This site on a 4Fe-4S ferredoxin-type domain-containing protein poses a mixed chemical problem. Its loops expose greasy side chains alongside polar backbone, while the neighbouring helices present lysines and arginines. A binder has to cover the hydrophobic surface and complement the charge without leaving buried polar groups unpaired.

Target sequence: MSENTFMGVPREKIDWCPTIDYSKCNYCMECVKFCPHHVFETVEGAEKKLIVKSPYNCVVFCRACGKTCGLDALSFPDKGKTTKQIKAVRKEGEKNE

Starting nanobody (VHH): EVQLLESGGGEVQPGGSLRLSCAASGFTSSDGNDSWYRQAPGKQREWVSHIDDDGDTYYAESVKGRFTISRDNAKNTLYLQMSSLRAEDTAVYYCARIDFGSYDYEKVWGQGTLVTVKP

Modelled complex:
């Protein structure tokens, strides 16, 4: 498995992905078409036709898909809180075990 | 194709300074998350510094206050200004970039440039 790290920390230990506000989303699917990492998926026949399928494929601190959403239906975690999470994970990785 | 090329490595005395450069080509987007990593002989590659698409900078504790990452988007070039160099900074330094225009979100790596801090 290739090393998948961000700032020296395994990606899967970092909570960063978009959140969809379904009260604003019009299901235009521009975010699905835009994201090269397949973070979003369409679900045919479902009430929620769009989901965040693969949150760990999202590049940490990336918010580019938010720029494509004309209804501001995509939100992202606080960068400062995520930075603190990353520092804490790195500190734990420096311990024995 | 996407390529990164590091330069600026060399031999330096303790307390000295070096500026590393990383020239990027073949990228389809100017938005980027750029990093420096280093690998000392016999050790695992370790993260040194990162600059995100907002221009915010981040540093490993071991280099904070001594190293400065910067980027010139017009030249598509990443820099690492290193000062107050120590023997433990001896390593091959690699730049890495995550490009939004790629299906693979894994980093693209350069070939590395050697920095040797003489004892």
């Amino acid at each position: 498995m290739s090393e998948n790290t961000f700032m020296g920390v395994p990606r899967e230990k970092i909570d960063w992905c978009p959140t969809i506000d379904y009260s604003k989303c019009n299901y235009c699917m521009e975010c699905v078409k835009f994201c090269p990492h397949h973070v979003f998926e369409t679900v045919e026949g479902a009430e929620k036709k769009l989901i965040v399928k693969s949150p760990y494929n999202c590049v940490v601190f990336c918010r580019a898909c938010g720029k494509t959403c004309g209804l501001d239906a995509l939100s992202f975690p606080d960068k400062g809180k995520t930075t603190k999470q990353i520092k804490a994970v790195r500190k734990e990785g420096e311990k024995n075990e | 194709e996407v390529q990164l090329l590091e330069s600026g490595g060399g031999e330096v005395q303790p307390g000295g300074s070096l500026r590393l450069s990383c020239a990027a080509s073949g990228f389809t987007s100017s938005d980027g998350n750029d990093s420096w990593y280093r690998q000392a002989p016999g050790k695992q590659r370790e993260w040194v510094s990162h600059i995100d698409d907002d221009g915010d900078t981040y540093y490993a504790e071991s280099v904070k206050g001594r190293f400065t990452i910067s980027r010139d988007n017009a030249k598509n070039t990443l820099y690492l200004q290193m000062s107050s160099l120590r023997a433990e900074d001896t390593a091959v330094y690699y730049c890495a970039r995550i490009d939004f225009g790629s299906y693979d979100y894994e980093k693209v790596w350069g070939q590395g440039t050697l920095v040797t801090v003489k004892p």

All structures and binding effects here were predicted by computation, not measured in a laboratory. Numbering runs sequentially along each chain, not by an antibody scheme, and residues belong to the binder unless marked as the target's.

In the starting model, D52, D54 and D56 of CDR2 formed salt bridges with target K79, and D54 also reached target R63. W47, H50 and Y58 gathered around target M7, while CDR3 lay across the adjoining loops. A script chose the mutations, applying each set to the best design so far.

## Design 1: N33D and Y58V

N33 in CDR1 grazed target F6, V59 and V60, while Y58 rested on target M7, F61 and T83. The pair seemed to leave predicted affinity about where it was, so the starting design was kept. The binder adopted a different pose, with V58 against target M7 and R90, which may have compensated for the missing ring.

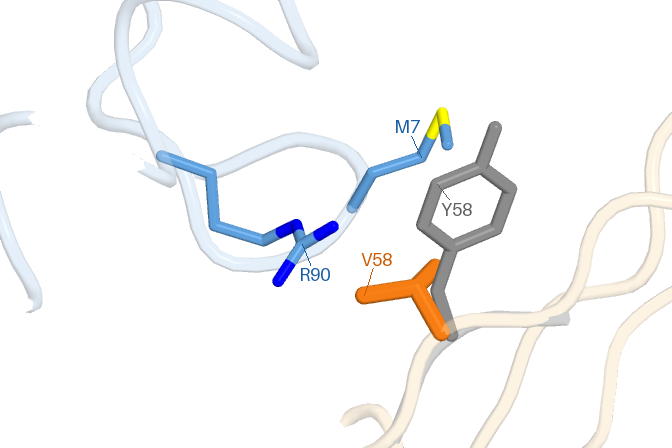
Y58V near target M7 and R90, with the old binder laid onto the new pose (old side chain gray, new orange, target blue). These views use one predicted model apiece and draw its polar contacts as dashes; some don't hold up in repeat predictions, and the text doesn't count them.

## Design 2: Y58L and Y105Q

Two tyrosines were replaced: Y58, beside target M7, and Y105 in CDR3, which lay against target N4, H37 and V59. Carrying both mutations, the binder was impaired in predicted binding. No reliable pose emerged to show which loss mattered.

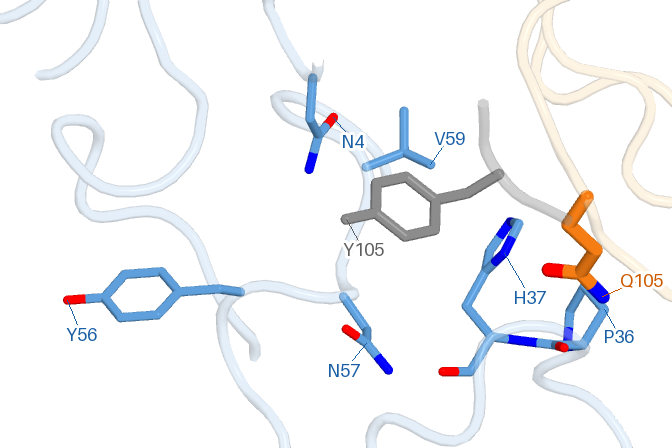
Y105Q laid onto the earlier pose, near target N4, H37, N57 and V59.

## Design 3: T57I, Y58F and S102T

T57 had no stable contact, Y58 covered target M7, F61 and T83, and S102 brushed target P36 and H37. With these mutations, the binder was expected to attach less firmly. Its placement was uncertain, leaving the cost of these modest changes unexplained.

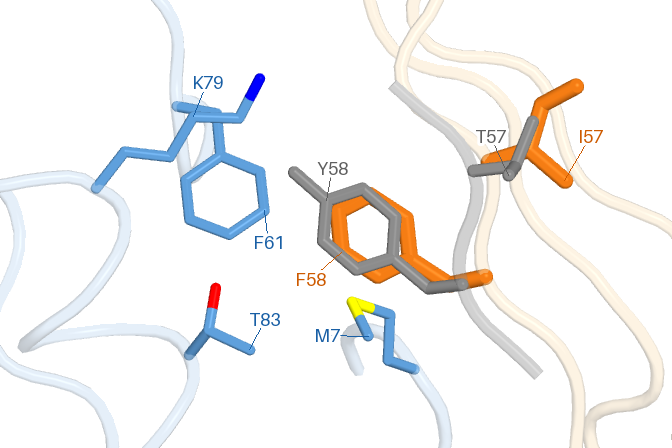
Y58F and T57I with target M7, F61, K79 and T83.

## Design 4: Y58F, Y105G and K107F

Besides the two interface tyrosines, this set changed K107, which hydrogen-bonded to target T5, including its backbone. When it was introduced, modelled binding was greatly weakened, and no convincing pose remained. Glycine offers no side chain for packing and a phenyl ring cannot replace lysine's hydrogen bonds, so CDR3 may have lost two footholds.

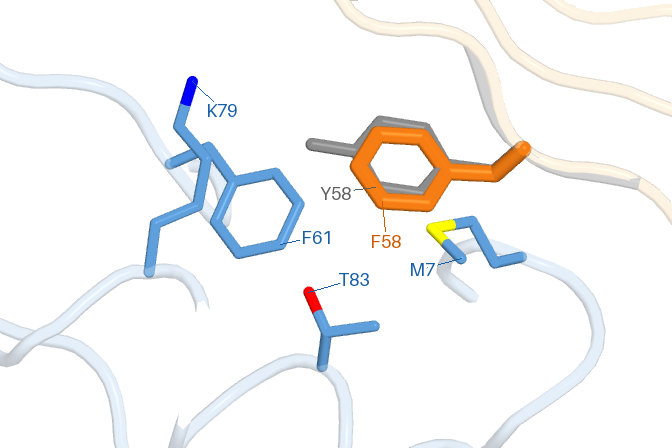
Y58F superposed on the earlier pose, beside target M7, F61 and T83.

## Design 5: D54Y and F100L

D54 paired with target R63 and K79, and F100 in CDR3 leaned on target C62. This combination underperformed the starting design in predicted binding. The pose was unresolved, but removing a carboxylate from between two basic residues was one plausible cost.

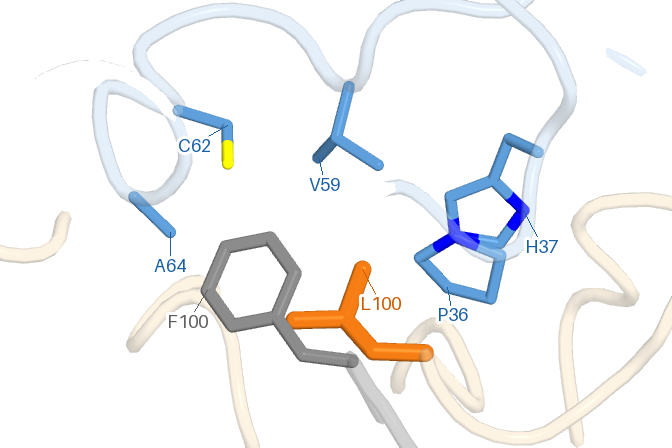
F100L with target P36, H37, V59, C62 and A64.

## Design 6: H50Y and K107Y

H50 sat against target F6 and M7, and K107 held target T5. The two tyrosines appeared to leave computed affinity much lower. Without a dependable pose, crowding at position 50 and lost hydrogen bonds at 107 were only possible explanations.

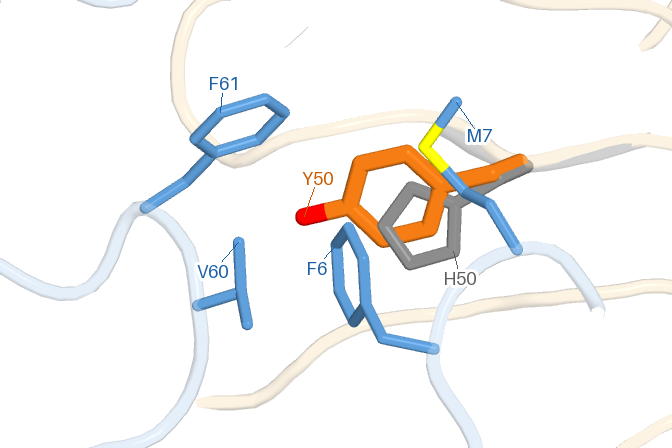
H50Y laid onto the earlier pose, among target F6, M7, V60 and F61.

## Design 7: N33Y, Y58F and F100Y

N33 skimmed the hydrophobic patch around target V60, Y58 met target M7 and F61, and F100 touched target C62. So altered, the binder was severely impaired in predicted binding and could not be placed reliably. A tyrosine may have been too bulky at 33, though its effect was not isolated.

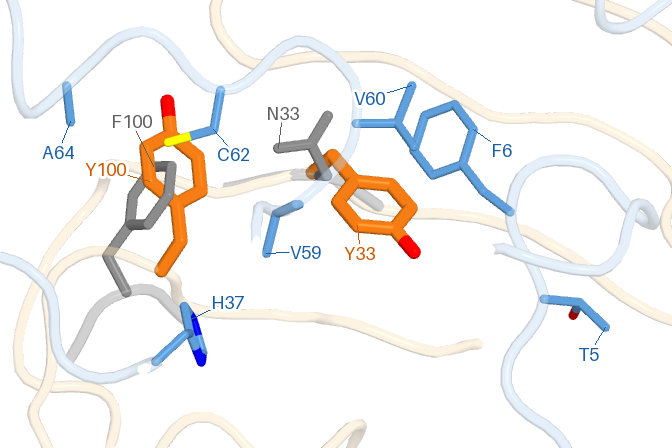
F100Y and N33Y on the earlier pose, near target F6, V59, V60 and C62.

## Design 8: I98F and Y105S

I98 and Y105, both in CDR3, shared contact with target V59. With a larger residue at 98 and a smaller one at 105, the binder was expected to hold less firmly. No clear pose emerged, although serine seemed too short to preserve the tyrosine's contacts.

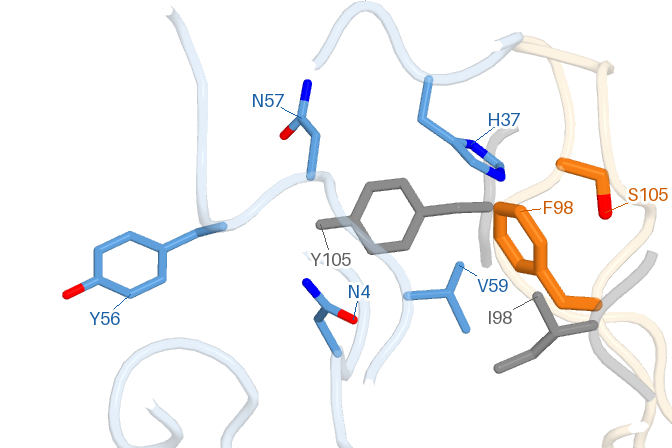
Y105S and I98F on the earlier pose, near target N4, H37 and V59.

## Design 9: N33Q and Y105Q

N33 only just reached target F6, V59 and V60, while Y105 lay on target N4, H37 and V59. When both became glutamine, predicted binding improved, making this the best design so far.

Q33 packed against target F6 and F61 and hydrogen-bonded to the backbone of target V60. Q105 bonded to the backbone of target Y56 and N57, and I98 gained contact with target F6. Glutamine's extra methylene probably let the amide at 33 reach a partner that asparagine could not. Y105Q had fared worse alongside Y58L, so its companion evidently mattered.

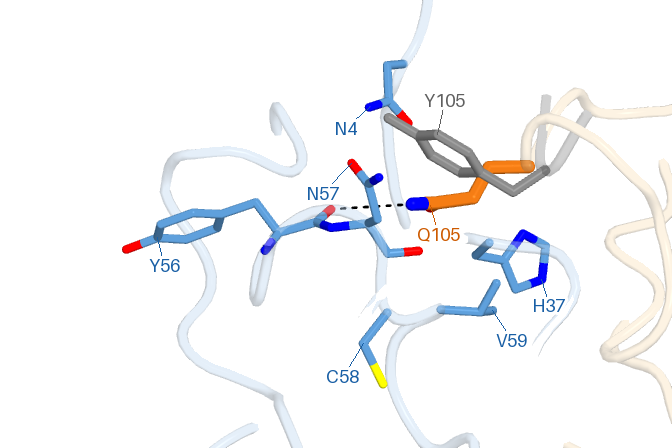
Y105Q with target H37, Y56, N57 and V59.

## Design 10: Q33Y and I98L

Q33 now held the backbone of target V60, and I98 touched target F6 and V59. Replacing both left predicted binding far short of design 9, with no trustworthy pose. Losing the amide's hydrogen bond was a likely factor, though leucine's different branching could have contributed.

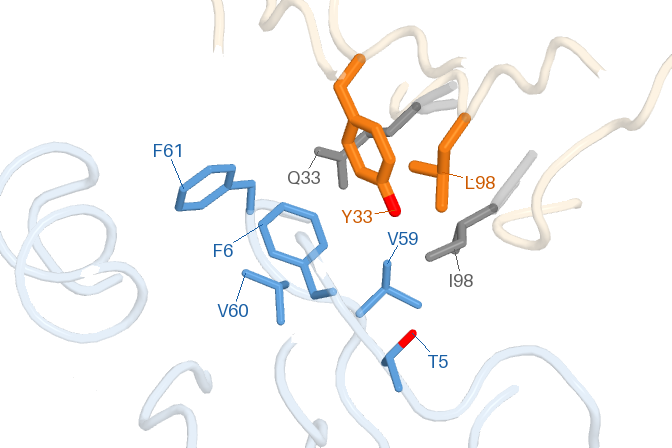
Q33Y and I98L with target F6, V59, V60 and F61.

## Design 11: D52V, Y58I and Q105L

D52 paired with target K79, Y58 covered target M7, F61 and T83, and Q105 bonded to the target backbone. The three aliphatic replacements seemed to leave modelled affinity far lower.

V52 touched target F61 and K79 but could form no salt bridge, I58 lost target F61, and L105 kept only target H37. The bridge from D54 to target R63 also disappeared. Added hydrophobicity apparently could not repay the lost polar interactions.

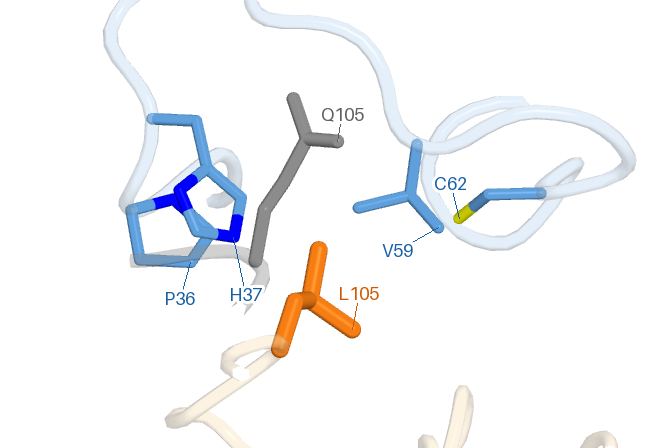
Q105L near target P36, H37 and V59, with the old binder laid onto the new pose.

## Design 12: Q33G, Y58F and D104Y

Q33 engaged target F6, V60 and F61, Y58 sat by target M7, and D104 grazed target H37. Carrying this set, the binder was greatly impaired in computed binding. Its pose was indeterminate, but stripping away the side chain at 33 was a plausible cause.

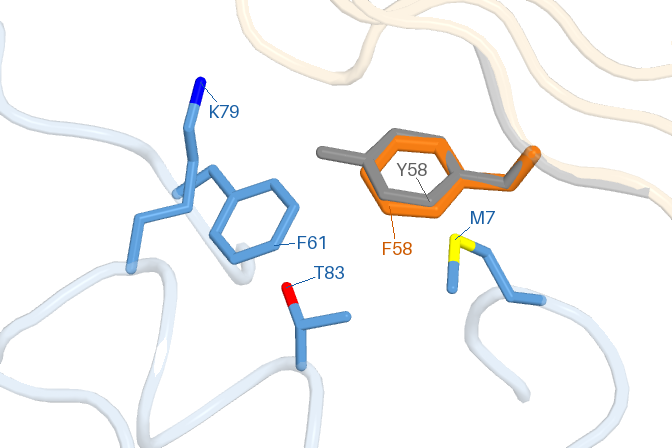
Y58F overlaid on the earlier pose, with target M7, F61, K79 and T83.

## Design 13: D31Y and D104Y

D31 in CDR1 made no lasting contact, and D104 in CDR3 scarcely reached target H37. With tyrosine at both, the binder was expected to attach more firmly, and it became the best design so far.

Y31 settled on target A64 and Y104 on target N57. F100 traded target V59 for target F34 and P36, while Q33 lost target F61. The rings probably extended the interface where the aspartates had contributed little, though neither could be credited alone.

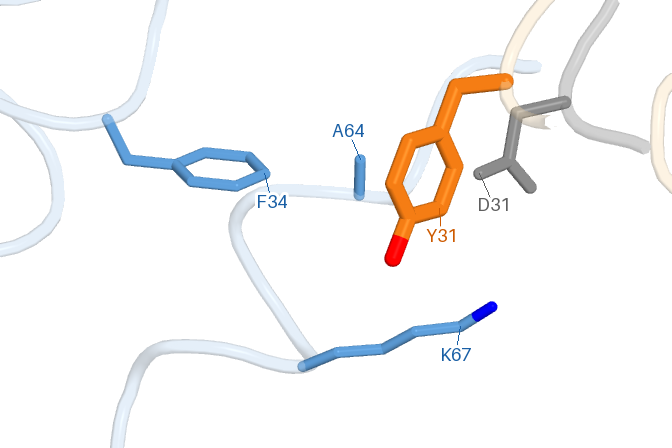
D31Y with target F34, A64 and K67.

## Design 14: I98Y, S102Y and Q105G

I98 touched target F6 and V59, S102 made a backbone hydrogen bond to target H37, and Q105 bonded to target Y56 and N57. When these mutations entered design 13, predicted binding weakened.

Y98 gained a hydrogen bond to the backbone of target T5, but Y102 and G105 made only glancing contacts, and Y31 lost target A64. The losses presumably outweighed the new bond.

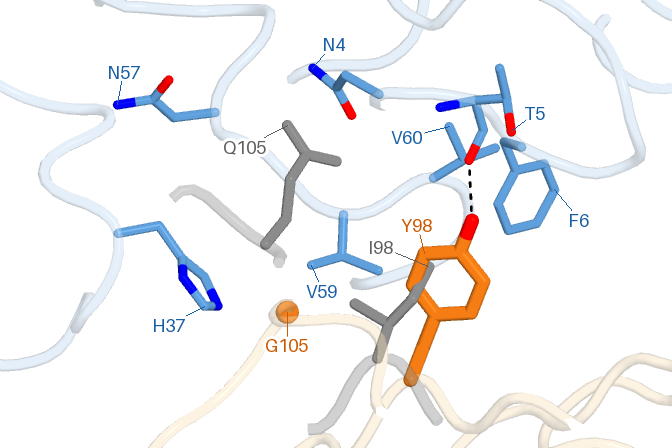
Q105G and I98Y with target T5, F6, H37, N57 and V59.

## Design 15: D34M, I98Y and Q105Y

D34 in CDR1 had no stable contact, I98 lay on target F6 and V59, and Q105 held the backbone of target Y56 and N57. This set outperformed design 13 in predicted binding and was carried forward.

Y98 kept both packing partners and bonded to the backbone of target T5. Y105 hydrogen-bonded to target N4 and the backbone of target Y56 while covering target H37, N57 and V59. F100 also gained target A64. Tyrosine's combination of ring and hydroxyl probably suited this mixed surface. M34 made no steady contact, so the interface did not explain any part it played.

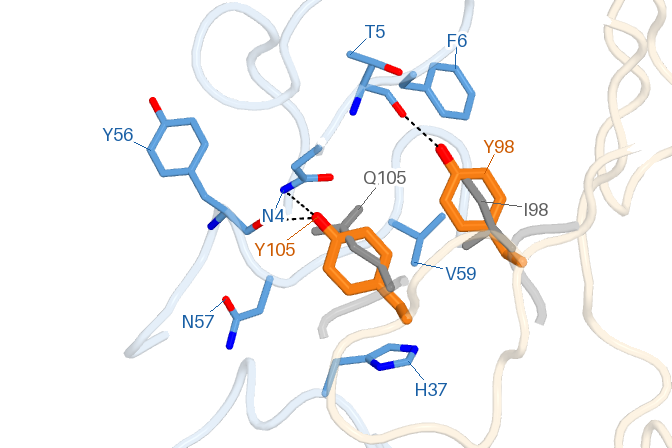
Q105Y and I98Y with target N4, T5, F6, Y56 and V59.

## Design 16: Y103F and Y105Q

Y103 rested on target H38, and Y105 bonded to target N4 and Y56. The mutations appeared to leave predicted affinity essentially unchanged, and design 15 was retained.

F103 still met target H38, and Q105 restored its bonds to the backbone of target Y56 and N57. Barring offsetting effects, the hydroxyl at 103 looked dispensable, and either glutamine or tyrosine served at 105.

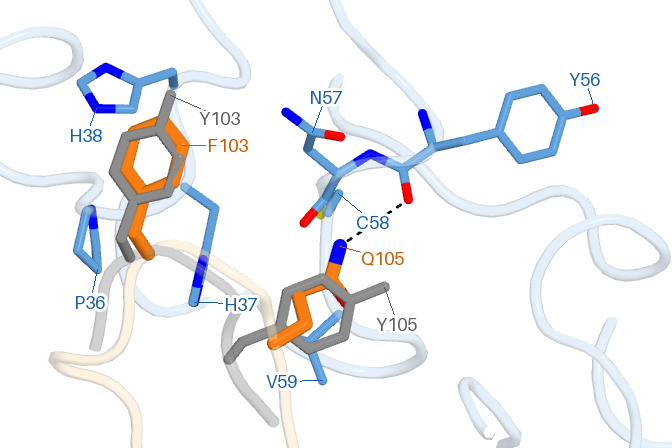
Y105Q and Y103F with target H37, H38, Y56 and N57.

## Design 17: Y31D and Y58F

Y31 lay on target A64, and Y58 on target M7 and F61. Carrying both mutations, the binder fell behind design 15 in modelled binding.

F58 kept its partners and added target T83, but neither D31 nor F100 packed against target A64. Hydrogen bonds from F100 to target H37 and from Y105 to target N4 also vanished. This suggested a useful role for the ring at 31, without excluding one for the hydroxyl at 58.

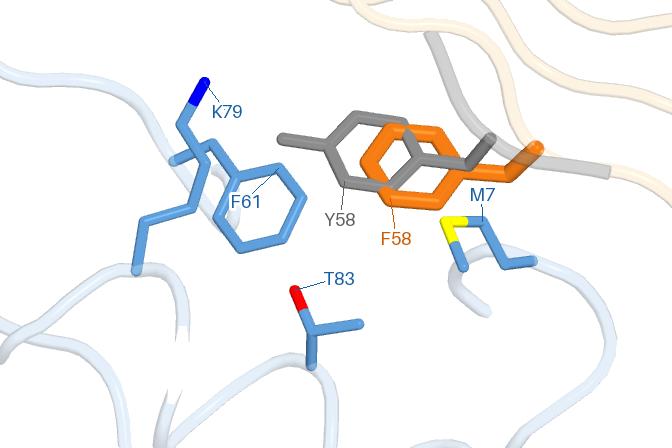
Y58F with target M7, F61, K79 and T83.

## Design 18: F100Y and S102P

F100 nestled among target F34, P36 and A64, and both it and S102 made backbone hydrogen bonds to target H37. With this pair, the binder was expected to attach less firmly.

Y100 moved to target V59, P102 bonded through its backbone to target H38, and Y103 lost its packing there. The added hydroxyl, proline's restricted backbone, or both may have rearranged the loop.

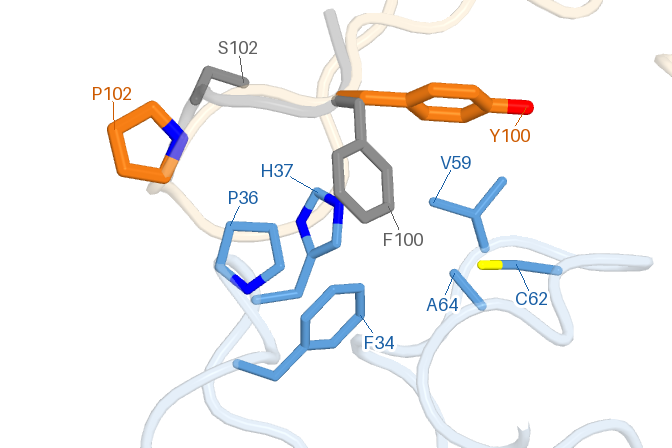
F100Y and S102P with target F34, P36, H37, V59 and A64.

## What the predictions favored

Design 15 was the best overall, with far better predicted binding than the start and a moderately confident interface. It carried D31Y, N33Q, D34M, I98Y and D104Y, with position 105 back at tyrosine.

Final sequence: EVQLLESGGGEVQPGGSLRLSCAASGFTSSYGQMSWYRQAPGKQREWVSHIDDDGDTYYAESVKGRFTISRDNAKNTLYLQMSSLRAEDTAVYYCARYDFGSYYYEKVWGQGTLVTVKP

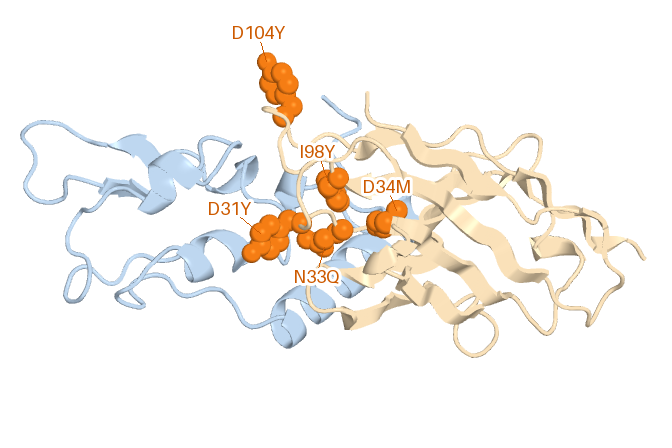
The final complex, with the target pale blue, the binder pale orange and side chains that differ from the start as orange spheres.

Because mutations always came in groups, the preferences at single positions remain inferences. On the CDR2 side, the predictions favored keeping acidic D52, D54 and D56 against the target's basic patch at R63 and K79, and aromatic W47, H50 and Y58 around target M7. No design that replaced Y58 improved predicted binding.

Across the target's loops, they favored side chains able to reach and hydrogen-bond to backbone: glutamine at 33 for target V60, tyrosine at 98 and lysine at 107 for target T5, and tyrosine or glutamine at 105 for target Y56. They also favored rings at 31 and 100, with tyrosine on target A64 and phenylalanine among target F34, P36 and A64.

The predictions disfavored sets that removed the CDR2 acids, replaced F100, put tyrosine or glycine at 33, made 107 aromatic, or left 105 small or purely aliphatic. In these models, the target was best served by hydrophobic cover that also gave its backbone and charged groups a partner.